Tuning a helical minibinder against a phage tail assembly chaperone

The starting design was a 74-residue minibinder with two helices, set against a mostly helical surface of a tail assembly chaperone from Caudoviricetes sp. All structures and binding effects here were computed, not measured.

Target sequence: MQKIKINATSIGREKPVVLPVTVANVKKTLEFQAKQYNDGKKLEKYFQDGQADTSDVDFLLDNNLVMANQLDNIVKYITDVLELTDEEVEKLNNASTNDVYTLSSEISSKFINPSGEEVEEGGTPSKPQQSINEH

Starting binder: SDIQEILREAYRHYLKEREEFLKEIVKALLSGENPEEYWKLVKEYDLFQFRFNQAMNAIASKNVIDELKDELSQ

Folding the sequences together gives this model.
């Protein structure tokens, strides 16, 4: 089975986490991406030509909710996919937003476009496809 | 208001940058030859989106505070 490696040092995992590219993990990733996109769409009404929302307070409330919901969704996604302990969830919630976004982007992008990374578990071949280092 | 126009101009600029980001991400994905470039671009894109929302929030918050100060000063 194809696998990916995730660097989660920000939450105290010193070795890369190896995750299988299963239907379940890809589905979780697609649902996560859909949630992130759908929350962002809530702000479009403020920027349509000829349509002005007259309240900057309404924009602030909606934008704060979008950012908060997206961060919450990121924490839940990472927790579910990496099967975090309660202590690791606490570390994640105390990490910087930059670190939280970096970790979620690594996980989601690798499930969508997994490389031919080597797999160390017996019997599963690892194939470098076009990952020979010419970049 | 002037602030609302600033926010709209910033958003139009954001949409152009977003389109350029997405074009590069799709190109990297379709090439299939360098997944590391795709991973890097997705990370940069996610951070770009969050940073833009922070900037918009800061601009709108400053305007609300300034308007409240004006009303209290009468």
């Amino acid at each position: 089975m194809q696998k990916i490696k995730i660097n989660a040092t920000s939450i105290g995992r010193e070795k890369p986490v190896v995750l299988p590219v299963t239907v379940a993990n890809v589905k979780k990733t697609l649902e996560f991406q859909a949630k992130q996109y759908n929350d962002g769409k809530k702000l479009e009404k403020y920027f349509q030509d000829g349509q002005a929302d007259t309240s900057d307070v309404d924009f602030l409330l909606d934008n704060n909710l979008v950012m908060a919901n997206q961060l919450d969704n990121i924490v839940k996604y990472i927790t579910d996919v990496l099967e975090l302990t309660d202590e690791e969830v606490e570390k994640l919630n105390n990490a910087s937003t930059n670190d939280v976004y970096t970790l979620s982007s690594e996980i989601s992008s690798k499930f969508i476009n997994p490389s031919g990374e080597e797999v160390e578990e017996g019997g599963t071949p690892s194939k470098p496809q076009q990952s020979i280092n010419e970049h | 208001s002037d602030i609302q126009e600033i926010l709209r101009e910033a958003y139009r600029h954001y949409l152009k940058e977003r389109e350029e980001f997405l074009k590069e991400i799709v190109k990297a994905l379709l090439s299939g030859e360098n997944p590391e470039e795709y991973w890097k671009l997705v990370k940069e894109y996610d951070l770009f989106q969050f940073r833009f929302n922070q900037a918009m929030n800061a601009i709108a918050s400053k305007n609300v505070i300034d308007e409240l100060k004006d009303e209290l000063s009468q």

Helix 2 made most of the contacts. Its Y38, W39 and V42 gathered around target S109, F50 lay against target M67, T97 and Y101, and M56 and A60 covered the hydrophobic patch of target F47, F59 and L60. From helix 1, Y11 leaned on target F47 and R12 formed a salt bridge with target D49.

Trial 1. E33L changed a binder loop glutamate that had no steady target contact. So here was the deal: the variant was predicted to bind worse than the starting design. Leucine only grazed target N113, while binder W39 shifted toward target S105 and E106, losing its hydrogen bond to the backbone of target N113. Binder D46 also lost its bond to target S105, so the cost may have been indirect.

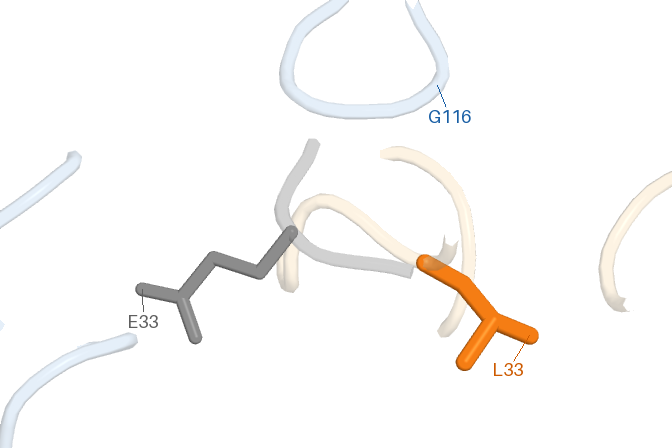
E33L near target G116, with the old binder laid onto the new pose, the old side chain gray, the new one orange and the target blue. The close-ups each come from a single predicted structure, whose polar contacts are dashed; the text counts only contacts that most of the models share.

Trial 2. E33Q altered the same loop residue, and the modelled grip loosened. Glutamine touched target P128, which hardly explained a loss. Both replacements removed a negative charge, so that charge may have mattered even without a direct partner.

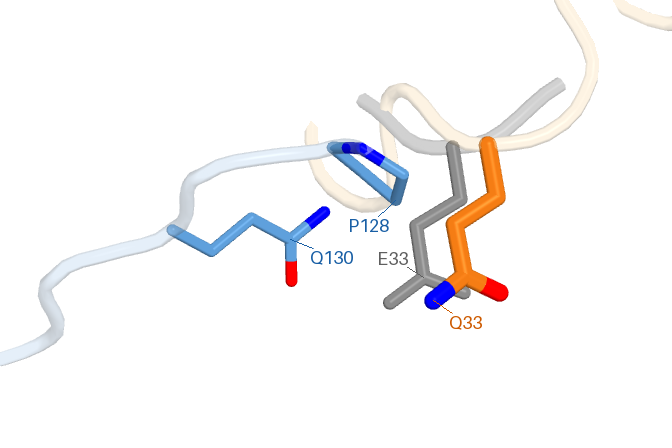
E33Q with target P128 and Q130.

Trial 3. V64F enlarged a helix 2 valine that rested against target D56 and V57. The model estimated that binding was about unchanged. The ring only brushed target D56, suggesting that the extra bulk found nothing useful to fill.

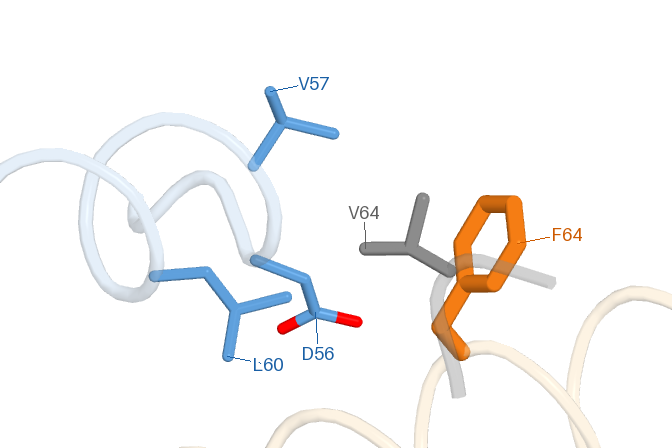
V64F with target D56, V57 and L60.

Trial 4. M56F replaced the helix 2 methionine lying across target F47 and F59. Following this change, the binder was expected to hold less tightly. Phenylalanine kept only target F59 and the pose shifted. New contacts formed, including binder L15 on target F47, but the salt bridge from R12 to target D49 and the backbone hydrogen bond from N53 to target N63 disappeared. Flexible methionine probably fitted this aromatic patch better than a rigid ring could.

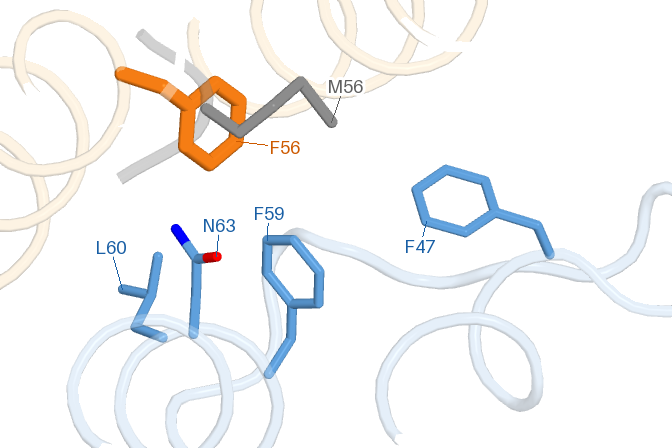
M56F with target F47, F59, L60 and N63.

Trial 5. D46P replaced a helix 2 aspartate that hydrogen-bonded to target S105. For this variant, predicted affinity declined sharply, and no reliable bound arrangement emerged. Proline lacks the backbone NH that a helix uses, so it probably distorted the main binding helix as well as removing the polar contact.

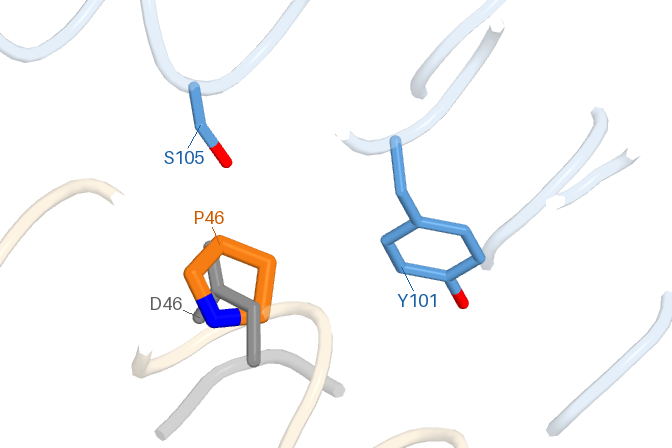
D46P with target Y101 and S105.

Trial 6. Y38F removed the hydroxyl from a helix 2 tyrosine seated against target S109 and N113. The upshot was about the same predicted binding. Phenylalanine kept both contacts and added target I112, which suggested that the hydroxyl was dispensable.

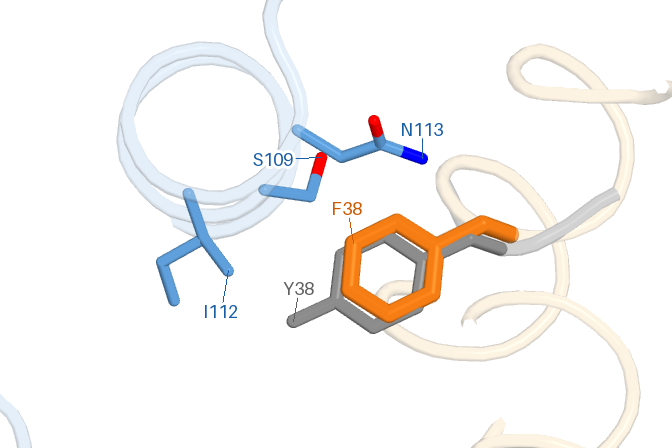
Y38F with target S109, I112 and N113.

Trial 7. K43N shortened a helix 2 residue that lay along target T102 and S105. With that alteration, the computed grip weakened. Asparagine still touched both, and binder W39 picked up target E117, so the contacts offered no clear explanation. The starting design remained the incumbent.

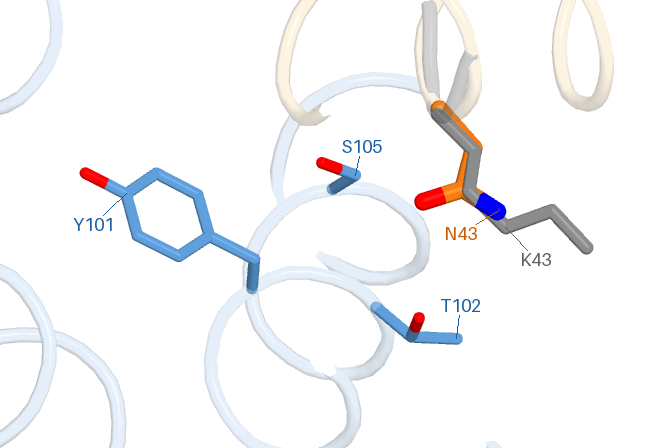
K43N with target Y101, T102 and S105.

Trial 8. Y38L, K43T and A60F came together on helix 2. Y38 had touched target S109 and N113, K43 target T102 and S105, and A60 target F59 and L60. The model estimated that binding fell greatly, and it could not place the binder with confidence. A ring crowded into alanine's space was one plausible cause, but none of the three changes was tested alone.

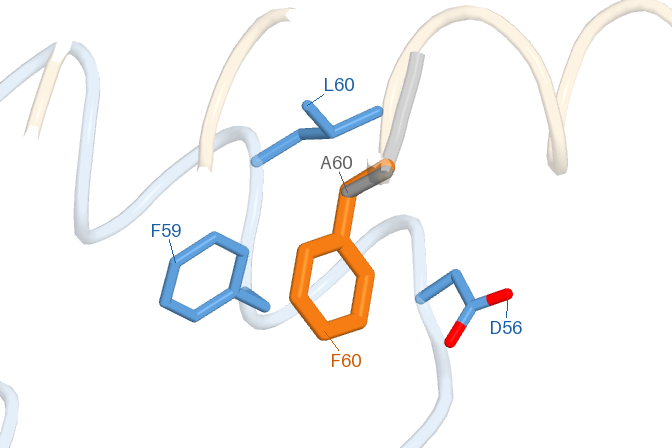
A60F with target D56, F59 and L60.

Trial 9. N57S trimmed a helix 2 asparagine that hydrogen-bonded to target N64 and touched target M67. Afterward, the binder was predicted to hold more tightly, and it became the incumbent. Serine gave up the methionine contact but bonded to both target N63 and N64. Its compact hydroxyl, able to donate and accept hydrogen bonds, seemed well suited to those neighboring amides.

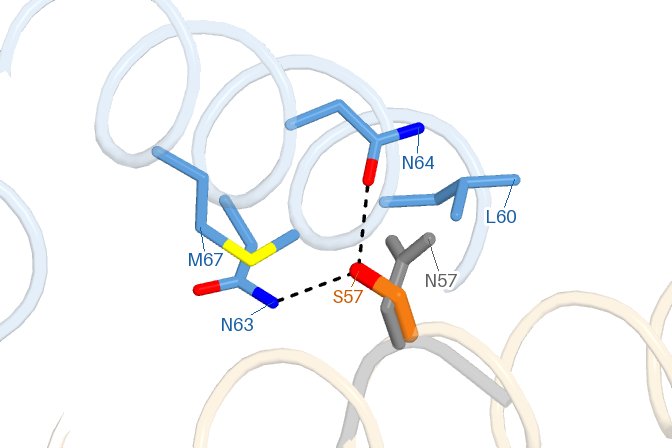
N57S with target L60, N63, N64 and M67.

Trial 10. I3L changed an isoleucine near the start of helix 1 that only skimmed target D56. Computed affinity held steady, and the change was not kept. Leucine made fuller contact with that aspartate, but binder S57 lost its bond to target N63, perhaps offsetting any gain.

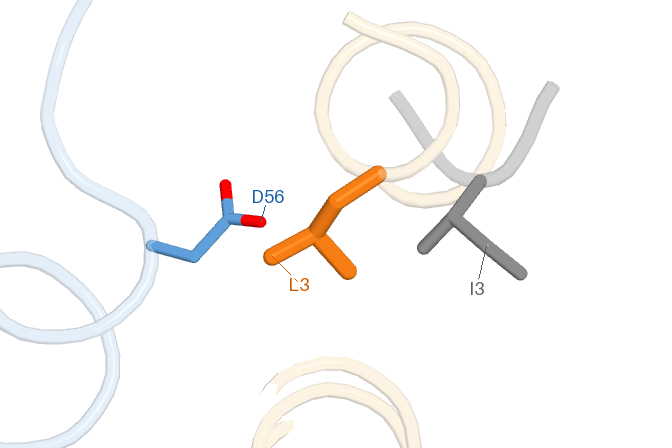
I3L with target D56.

Trial 11. R8L replaced a helix 1 arginine in faint contact with target Q51. Here the prediction came out about level with the incumbent, so arginine stayed. Leucine settled against target G50 and Q51, and binder L7 reached target T54. This largely polar loop probably offered little hydrophobic surface to bury.

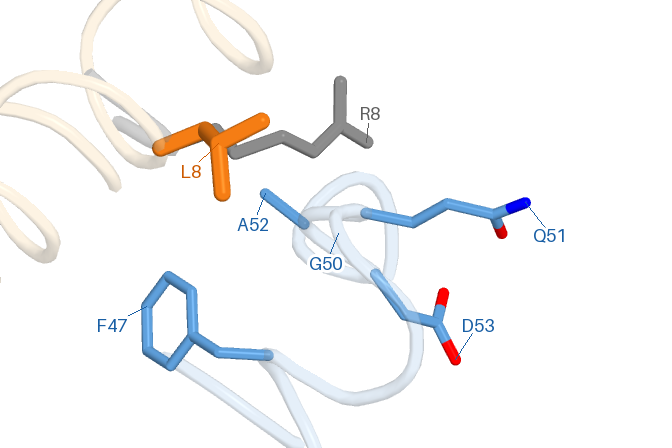
R8L with target F47 and the loop from G50 to D53.

Trial 12. K43E reversed the charge of the helix 2 lysine beside target T102 and S105. The modelled grip stayed about as it was, and lysine was retained. Glutamate kept both contacts and added a hydrogen bond to target T102. Positive charge therefore seemed unnecessary, and the earlier loss with asparagine may have reflected its shorter reach or poorer fit to a helix.

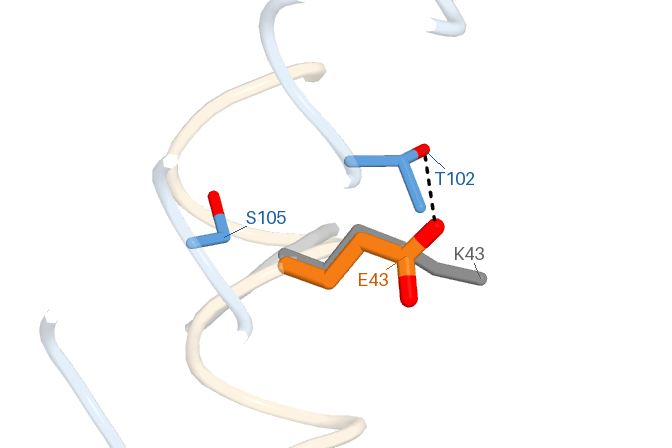
K43E with target T102 and S105.

Trial 13. V26A, W39T and E67K were combined. V26, in helix 1, had no steady target contact. In helix 2, W39 covered target S109, K110 and S115 and bonded to the backbone of target N113, while E67 sat near the similarly charged target D56. The model estimated that the combination boosted binding, and all three joined N57S in the incumbent. A26 still had no lasting partner, T39 hydrogen-bonded to target S109, and K67 formed a salt bridge with target D56. Binder K43 also gained one with target E106. Turning repulsion into attraction plausibly helped, as might the smaller residue at 39, but the contributions could not be separated.

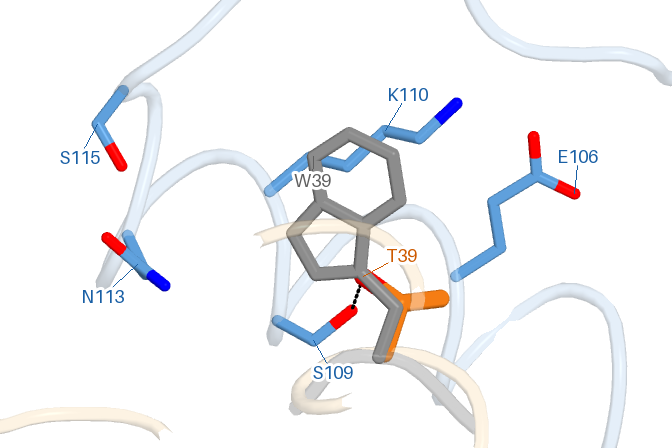
W39T with target E106, S109, K110, N113 and S115.

Trial 14. E9D shortened a helix 1 glutamate with no regular partner on the target. Following the change, the binder was expected to hold about as tightly as the incumbent, which stayed. Aspartate found no partner either, and keeping the same charge outside the interface probably disturbed little.

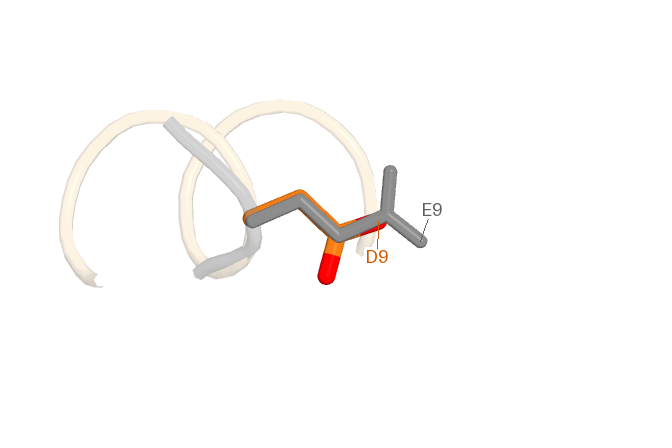
E9D, with no target residue close enough to draw.

Trial 15. N53L replaced a helix 2 asparagine that touched target M67 and bonded through its own backbone to target N63. Predicted affinity was about unchanged, so asparagine remained. Leucine preserved both interactions, presumably because neither required the side-chain amide.

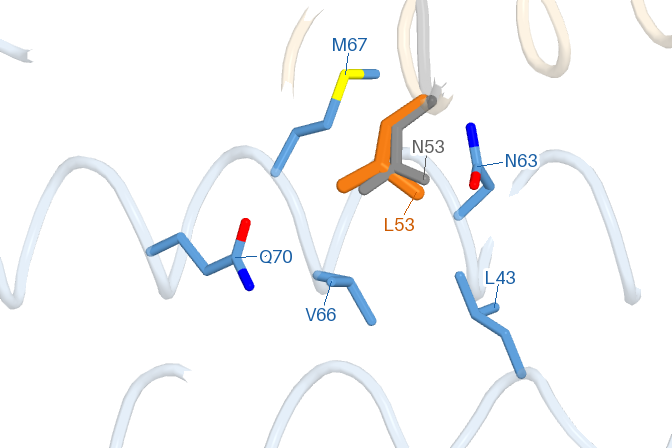
N53L with target L43, N63, V66, M67 and Q70.

Trial 16. I3Y put an aromatic ring in place of the helix 1 isoleucine that grazed target D56. As it turned out, this variant was predicted to bind better, and it became the incumbent. Tyrosine lay against target D56, binder R8 gained a salt bridge with target D53, and binder F52 reached target F47, although binder V64 lost target V57. Leucine had also contacted target D56 without a gain, so the benefit may have come from the broader ring or these accompanying adjustments.

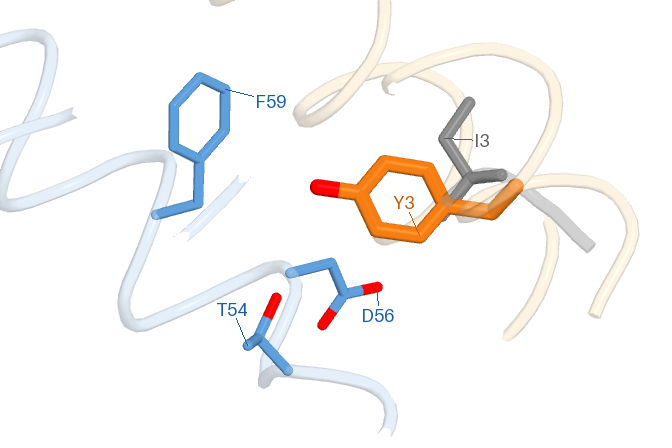
I3Y with target T54, D56 and F59.

That design was the best overall, carrying I3Y, V26A, W39T, N57S and E67K. It was predicted to bind far better than the start, with a confidently modelled interface.

Final binder: SDYQEILREAYRHYLKEREEFLKEIAKALLSGENPEEYTKLVKEYDLFQFRFNQAMSAIASKNVIDKLKDELSQ

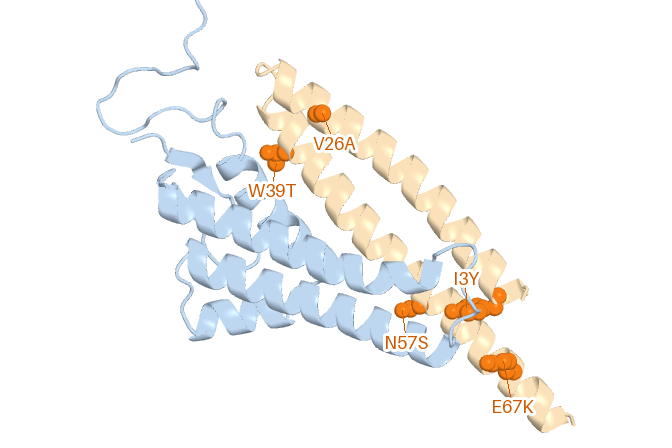
The final complex, with the target pale blue, the binder pale orange and side chains that differ from the start as orange spheres.

For this target, the predictions favored an unbroken helix 2 with hydrophobic contacts supported by polar ones. Binder L47 and F50 met target Y101, while flexible M56 and small A60, joined by L7, Y11 and F52, covered the patch of target F47, F59 and L60. Of these binder positions, only 56 was changed alone. Serine suited binder position 57, opposite target N63 and N64, and binder D46 and T39 supplied hydrogen bonds to target S105 and S109. Either tested ring served at 38, and a long side chain of either charge at 43.

Around the acidic target residues D49, D53 and D56, the favored design offered positive R12, R8 and K67, plus tyrosine at 3. The predictions argued against proline at 46, phenylalanine at 56, asparagine at 43, neutral replacements for E33, and the combination of Y38L, K43T and A60F. They also gave little reward for an added contact as such.